# Fitting an antibody to a HEPN domain protein

An arginine projects from a helix of the target, where several residues of an antibody's light chain meet it. The heavy chain covers neighbouring helices that mix greasy and charged side chains. The target is a HEPN domain-containing protein from candidate division MSBL1, and the binder is an antibody Fv. All structures and binding outcomes here come from computation, not measurement.

Target sequence: MDDLEELEFKDEESAFRTAKKLQKEAMKMLREGDIRNAAEKAWGTTLNAVRGAILAKRIAEPGDLEVSTGVSKNIREAVPENLVDEYFKRMGELHGACFYNGVCTGVERDIRRTGDIVRKFKEEARK

Starting design: VH: QVQLVQSGAEVKKPGASVKVSCKASGYDFDELFIHWVRQAPGQRPEWMGWIFVGASLIKYSQKFQDRVNLTRDTSASTVFMELINLRFEDTAIYYCIRDVIFGPWGQGTLVTVSS VL: EIVLTQSPLSLPVTLGQPASISCRSSQDVYYKNGGNFLNWFQQRPGQSPRRLIYKASNRDSGVPDRFSGSGSGTDFTLRISRVEAEDIGVYYCMQTRDFPATFGQGTRLEIK

Backbone model:
Amino acid sequence: MDDLEELEFKDEESAFRTAKKLQKEAMKMLREGDIRNAAEKAWGTTLNAVRGAILAKRIAEPGDLEVSTGVSKNIREAVPENLVDEYFKRMGELHGACFYNGVCTGVERDIRRTGDIVRKFKEEARK
Amino acid sequence: QVQLVQSGAEVKKPGASVKVSCKASGYDFDELFIHWVRQAPGQRPEWMGWIFVGASLIKYSQKFQDRVNLTRDTSASTVFMELINLRFEDTAIYYCIRDVIFGPWGQGTLVTVSS
Amino acid sequence: EIVLTQSPLSLPVTLGQPASISCRSSQDVYYKNGGNFLNWFQQRPGQSPRRLIYKASNRDSGVPDRFSGSGSGTDFTLRISRVEAEDIGVYYCMQTRDFPATFGQGTRLEIK
Repeated sequence: MDDLEELEFKDEESAFRTAKKLQKEAMKMLREGDIRNAAEKAWGTTLNAVRGAILAKRIAEPGDLEVSTGVSKNIREAVPENLVDEYFKRMGELHGACFYNGVCTGVERDIRRTGDIVRKFKEEARK
Repeated sequence: QVQLVQSGAEVKKPGASVKVSCKASGYDFDELFIHWVRQAPGQRPEWMGWIFVGASLIKYSQKFQDRVNLTRDTSASTVFMELINLRFEDTAIYYCIRDVIFGPWGQGTLVTVSS
Repeated sequence: EIVLTQSPLSLPVTLGQPASISCRSSQDVYYKNGGNFLNWFQQRPGQSPRRLIYKASNRDSGVPDRFSGSGSGTDFTLRISRVEAEDIGVYYCMQTRDFPATFGQGTRLEIK
């Protein structure tokens, strides 16, 4: 049985590679009309972009970022407030509201914009 | 470990309001997703709304949207549910529930509306 | 809103015997590639509800394996293979497929 991709993000490079893979999956699901699963993949994309930025700045070890709480605790040190706001907005809207509660008003645009968000986290990772 | 501790039971008269607190511990408050559900005696549980703390996202049941207000106090790691213009049928146990798939439930807060 | 109808509403059983509780939804709770958004909760006397089953058939952590969920679409079943005294309480199905989340009427499990 094919499980979810193993999330071994040992460094910045692997985290951003995983983010790109998940975004491709999100866009495929969106084109197929599977908006709730597309939202969850776009959330996973966002989460891995944040992991990449945190790891690039050496703020935490990969093991500390396996759960969202570890990511949430470290993001504020890694990126500017506007990207912190985007991370929590996506956790609430894509993961919580759309995927788990079926409230998907307006999320299609956010799913499509996820590639731009990954680029912004990459830019911060390099600073 | 996540724990949800609610404020104590309340007795109110019709027309009053009640504000129930739900204190969360054991994780980052900004990632907190809290449902509010009530259960009147002999009735099925009834979803009232949810709040996601990290982005101030709030959604109300249509039935309650004119009378319920969900808020948060980040410094106290607490979310609140306020229900105004209480009626006798608002007598119920009110629960806060963590997690998008209704994981841990608080211990419940009995609100009794009587004259 | 999706209406969930449970049957029976009262279920007396003999200890050690199986029990089955039905939940029927007014609309399909399946979401493409996401599964069935139908959950089961147990509320023991004097306690808060406890999640038993999520997405129709997945047992929550710490739930004994005598509990199982099955079904798809609009028809779902919670089964207890061998009822124990601690299983007394009220069982609810609940859906999150469509906003707003809704619960069934509950099924009271009692020992004969």

Numbering runs sequentially along each chain, not by an antibody scheme. Binder residues are marked heavy or light, and all others belong to the target. Each design is made from, and compared with, the best so far, called the reference.

## 1. Polar and aromatic contacts

Heavy E31 hydrogen-bonds to S68 and T69, heavy F33 covers G96, and heavy L57 lies against G92 and E93. Light Y31 hydrogen-bonds to the backbone of I35 and R36. What follows from heavy E31T, F33I and L57F with light Y31F?

Result: Computed binding goes down sharply. The antibody cannot be placed reliably, so there are no new contacts to interpret. Losing the tyrosine hydroxyl may contribute, but no substitution can be singled out.

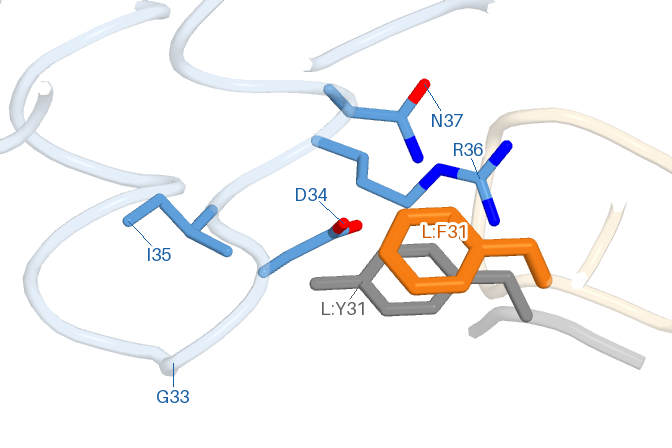
Light Y31F near target D34, I35 and R36, with the old side chain gray, the new one orange and the target's residues blue. Only one of the repeated predictions is pictured each time, with dashes for its possible hydrogen bonds; the text goes by what most predictions agree on, which may be fewer bonds.

## 2. Charges in the first loops

Heavy D30 forms a salt bridge with R76, heavy E31 touches M91 as well as S68 and T69, and the backbone of light K32 bonds to N37. How do heavy D30E, heavy E31L and light K32R fare?

Result: This design is expected to be a stronger binder and becomes the reference. Heavy E30 keeps the bridge to R76, although heavy D28 loses its own. Heavy L31 rests against S68, T69 and M91, and light R32 pairs with D34. Leucine may suit the methionine's surroundings better than a charge does, but the credit cannot be divided.

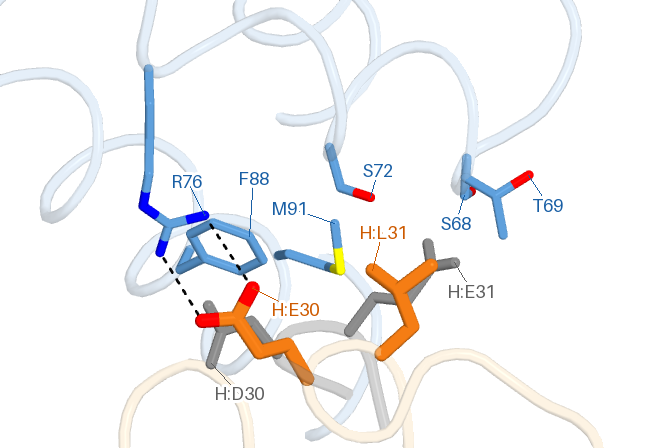
Heavy E31L and D30E beside target S68, T69, R76, F88 and M91.

## 3. A glycine in CDR-L1

Light G34 makes no lasting contact with the target. What does a small polar side chain, light G34S, do here?

Result: Computed binding goes up, and the serine is carried forward. It hydrogen-bonds to N37, probably helping because it reaches a polar partner without displacing other contacts.

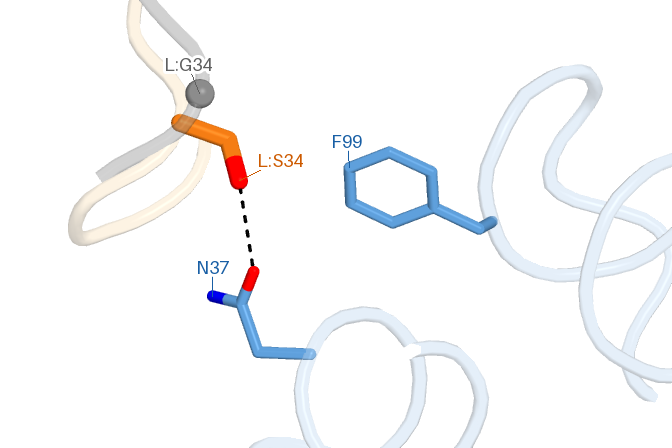
Light G34S with target N37 and F99.

## 4. Acid to amide

Heavy D99 hydrogen-bonds to N101. What happens with the longer, uncharged side chain of heavy D99Q?

Result: Computed binding is about the same, so the reference stays. Glutamine also bonds to N101, suggesting that this contact needs a polar group more than a charge.

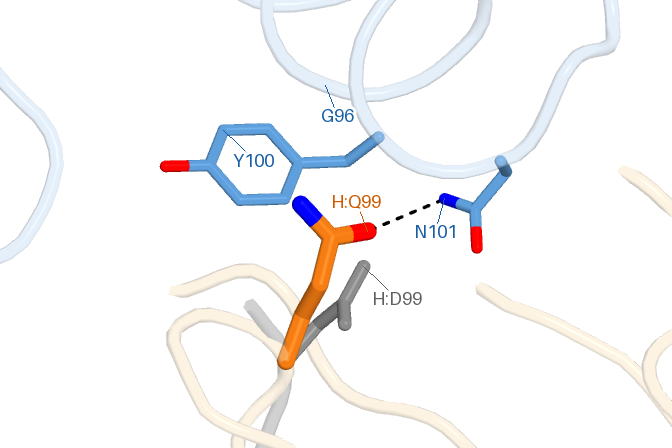
Heavy D99Q near target G96, Y100 and N101.

## 5. Changes across three loops

Heavy A55 touches F88, light F37 lies against R36, and light D60 has no steady partner on the target. How does the design respond to heavy A55S with light F37W and D60A?

Result: It is expected to be a weaker binder. Light W37 extends to target F99 and Y100, but heavy S55 only grazes F88. The salt bridge from heavy K59 to E93 and the bond from heavy D99 to N101 disappear, which may outweigh the added packing.

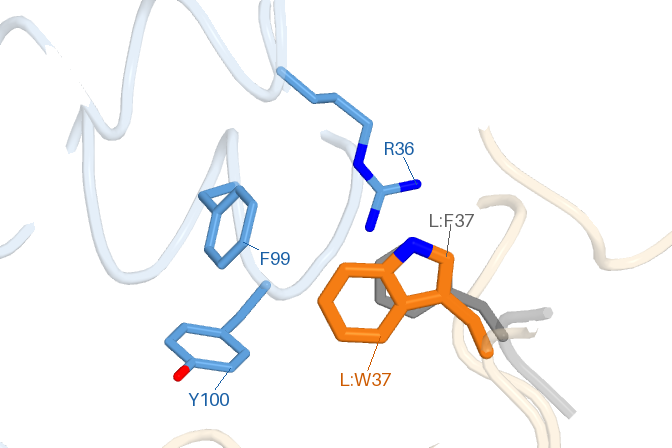
Light F37W with target R36, F99 and Y100.

## 6. Both third loops

Heavy D99 bonds to N101, heavy V100 touches Y100, the backbone of light T96 bonds to R36, and light F99 meets V103. What comes of heavy D99L and V100L with light T96V and F99M?

Result: Computed binding goes down a long way. Heavy L100 and light M99 gain neighbours, but heavy L99 loses N101 and light V96 no longer bonds to R36. Extra greasy contact apparently does not repay those hydrogen bonds.

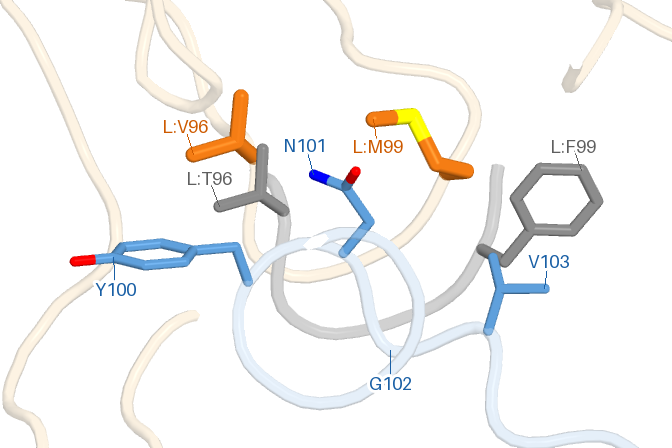
Light F99M and T96V near target Y100, N101 and V103.

## 7. Hydroxyls and an indole

Heavy H35 brushes N101, heavy A55 touches F88, and light F37 meets R36. Where do heavy H35T and A55S with light F37W lead?

Result: Computed binding hardly moves, and nothing is kept. The tryptophan again reaches target F99 and Y100, heavy S55 stays against F88, and heavy T35 finds no partner. Either the broader contact adds little or the other substitutions offset it.

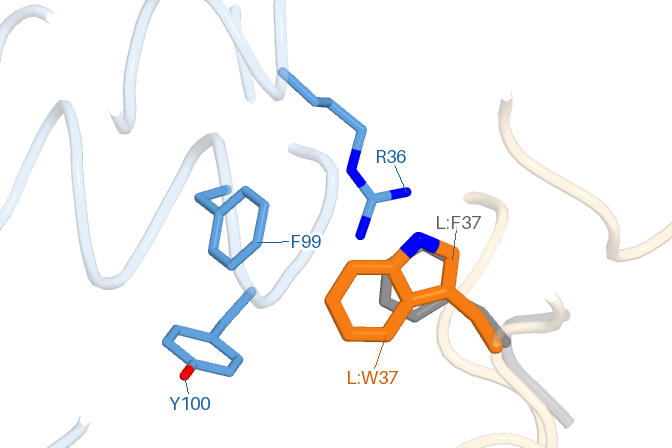
Light F37W beside target R36, F99 and Y100.

## 8. Rearranging charges and rings

Heavy E30 pairs with R76, and heavy F52 spans F88, M91 and G92. Light R32 contacts target E32, D34 and N37, while light R97 bonds through its backbone to the like-charged R36. What about heavy E30L and F52L with light R32E and R97W?

Result: A far weaker binder is expected. The antibody shifts, the R76 bridge is gone, and heavy L52 loses F88 and M91. Light E32 keeps only the backbone bond to N37, perhaps repelled by the target's nearby acids. Light W97 retains its bond to R36, but any benefit from removing the like charge is hidden.

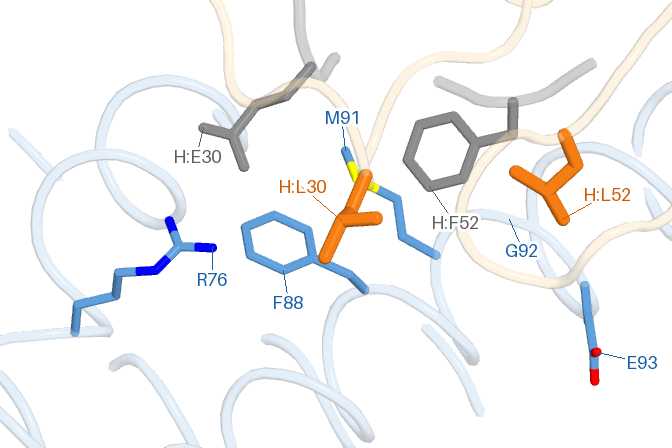
Heavy F52L and E30L with target R76, F88, M91 and G92.

## 9. A serine in CDR-H2

Heavy S56 has no consistent contact with the target. Does removing its side chain, in heavy S56G, matter?

Result: Computed binding is essentially unchanged, and the reference stands. Glycine makes no contact either, so this side chain seems dispensable.

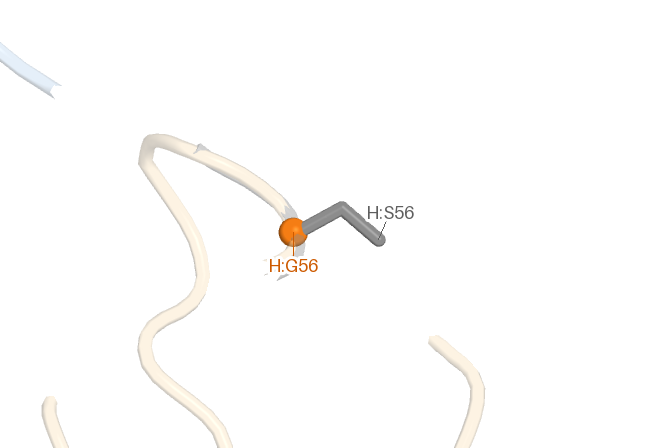
Heavy S56G, with no target residue near enough to draw.

## 10. Redistributing bulk

Heavy F52 covers F88, M91 and G92, heavy G54 skims F88, and heavy D99 bonds to N101. What do heavy F52L, G54Y and D99W produce?

Result: Computed binding goes down steeply. Heavy Y54 bonds to R76 and D85, but heavy L52 again loses F88 and M91, and heavy W99 trades N101 for M91. The antibody moves, so the new contacts probably come at the expense of the original fit.

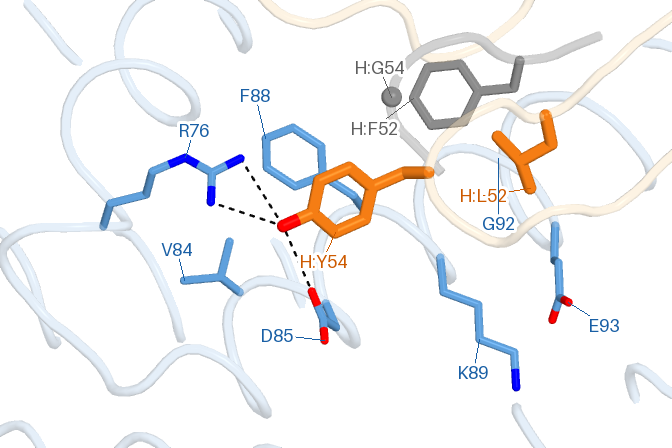
Heavy F52L and G54Y near target R76, D85, F88 and G92.

## 11. Three smaller residues, one larger

Heavy S56, heavy I101 and light D60 lack steady target contacts, while light F37 rests on R36. How do heavy S56G and I101G combine with light F37W and D60A?

Result: The design is expected to be a stronger binder, and all four substitutions enter the reference. Light W37 spans target R36, F99 and Y100, and heavy L31 gains S72. The tryptophan made the same contacts in designs 5 and 7 without a gain, so context seems to matter. The glycines may let the loops settle, though none of the smaller residues holds the target.

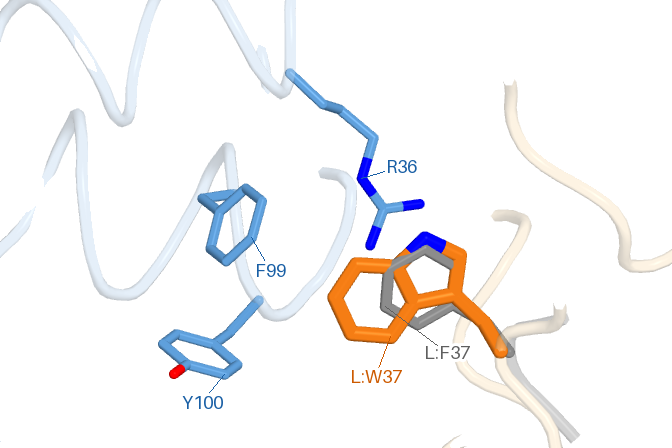
Light F37W among target R36, F99 and Y100.

## 12. A ring in CDR-L3

Light F99 leans on V103. What does enlarging it, with light F99W, do?

Result: Computed binding stays level, and the phenylalanine remains. Tryptophan still meets only V103, so its extra surface seems to go unused.

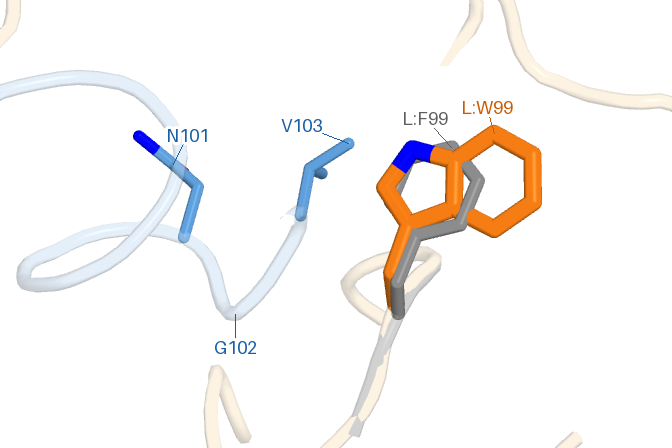
Light F99W with target N101, G102 and V103.

## 13. CDR-L1 and CDR-H2 together

Heavy G54 lightly touches F88. Light Y31 bonds to D34 and the backbone of I35 and R36, and light R32 contacts target E32, D34 and N37. What is the effect of heavy G54L with light Y31F and R32G?

Result: This is expected to be a much weaker binder. Light F31 and G32 lose their predecessors' hydrogen bonds. Heavy L54 settles on F88, while heavy E30 loses both F88 and R76, possibly through crowding. Either region could explain the drop.

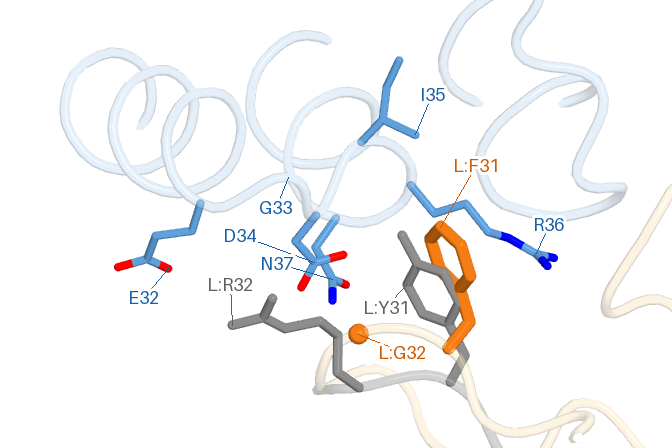
Light Y31F and R32G along the target stretch from E32 to N37.

## 14. Two acids and two packing residues

Heavy E30 pairs with R76, heavy D99 bonds to N101, heavy V100 touches Y100, and light W37 covers target R36, F99 and Y100. How do heavy E30M, D99A and V100W with light W37Y compare?

Result: Computed binding goes down by a wide margin. Heavy W100 adds H95, but the links to R76 and N101 vanish and light Y37 makes only glancing contact. Those losses plausibly act together.

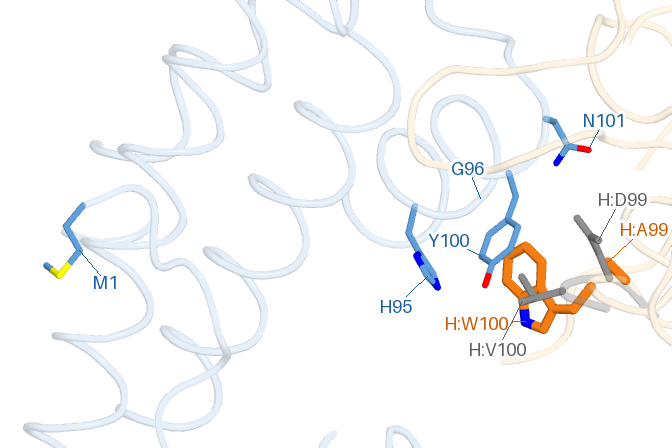
Heavy V100W and D99A near target H95, Y100 and N101.

## 15. Arginine to glutamine

Light R32 bonds to the backbone of target E32, lies against D34, and reaches N37 through its own backbone. What does light R32Q change?

Result: Computed binding is much as before, and the arginine stays. Glutamine loses target E32 but keeps D34 and N37, suggesting that the positive charge is not essential.

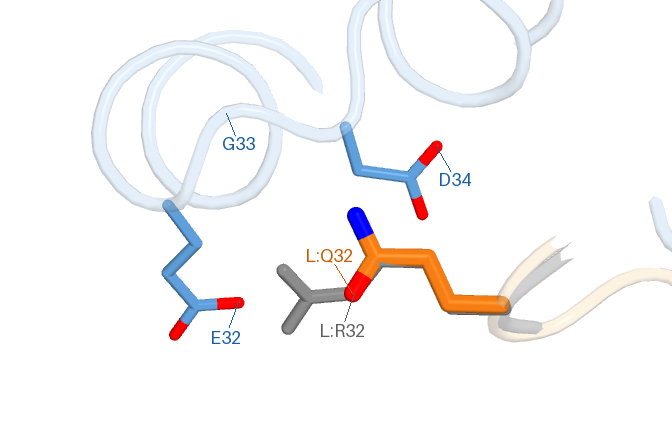
Light R32Q beside target E32, G33 and D34.

## 16. Ring to branched chain

Heavy F52 lies across F88, M91 and G92. How does another hydrophobic side chain, in heavy F52I, fare?

Result: Computed binding goes down greatly. Isoleucine reaches only G92, heavy W50 and L57 lose that glycine, and heavy K59 loses its bridge to E93. The flat ring probably fits the helix surface that glycine leaves open and helps seat its neighbours.

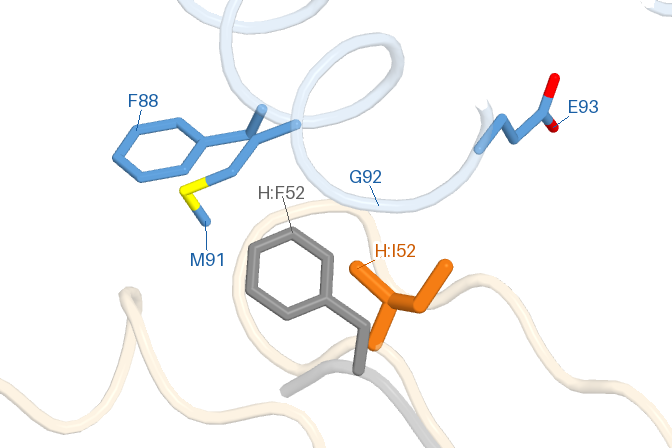
Heavy F52I with target F88, M91, G92 and E93.

## What the predictions favor

Design 11 is the best overall and is expected to be a far stronger binder than the start, with a confidently modelled interface. It carries heavy D30E, E31L, S56G and I101G, and light K32R, G34S, F37W and D60A.

Final design: VH: QVQLVQSGAEVKKPGASVKVSCKASGYDFELLFIHWVRQAPGQRPEWMGWIFVGAGLIKYSQKFQDRVNLTRDTSASTVFMELINLRFEDTAIYYCIRDVGFGPWGQGTLVTVSS VL: EIVLTQSPLSLPVTLGQPASISCRSSQDVYYRNSGNWLNWFQQRPGQSPRRLIYKASNRASGVPDRFSGSGSGTDFTLRISRVEAEDIGVYYCMQTRDFPATFGQGTRLEIK

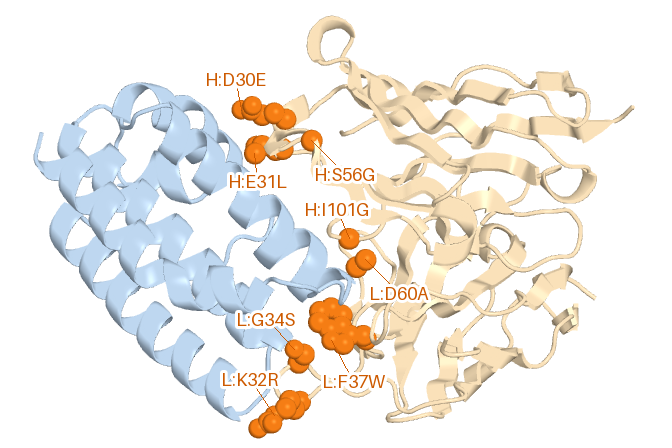
The whole final complex, with the target pale blue, the binder pale orange and side chains that differ from the start as orange spheres.

On the heavy chain, the predictions favor phenylalanine at position 52, over F88, M91 and G92. They also favor an acid at heavy 30 facing R76, leucine at heavy 31 beside M91, and a hydrogen-bonding side chain at heavy 99 for N101, though these preferences rest largely on combined substitutions.

On the light chain, serine at position 34, bonding to N37, gives the clearest individual gain in computed binding. Tyrosine at light 31 appears worth keeping for its hydrogen bonds around R36. Light 32 accepts arginine or glutamine, light 99 accepts phenylalanine or tryptophan, and tryptophan at light 37 belongs to the best combination without guaranteeing a gain.

The predictions argue against an aliphatic replacement at heavy 52, and against giving up the polar links to R76, N101 and the stretch from D34 to N37 for hydrophobic bulk.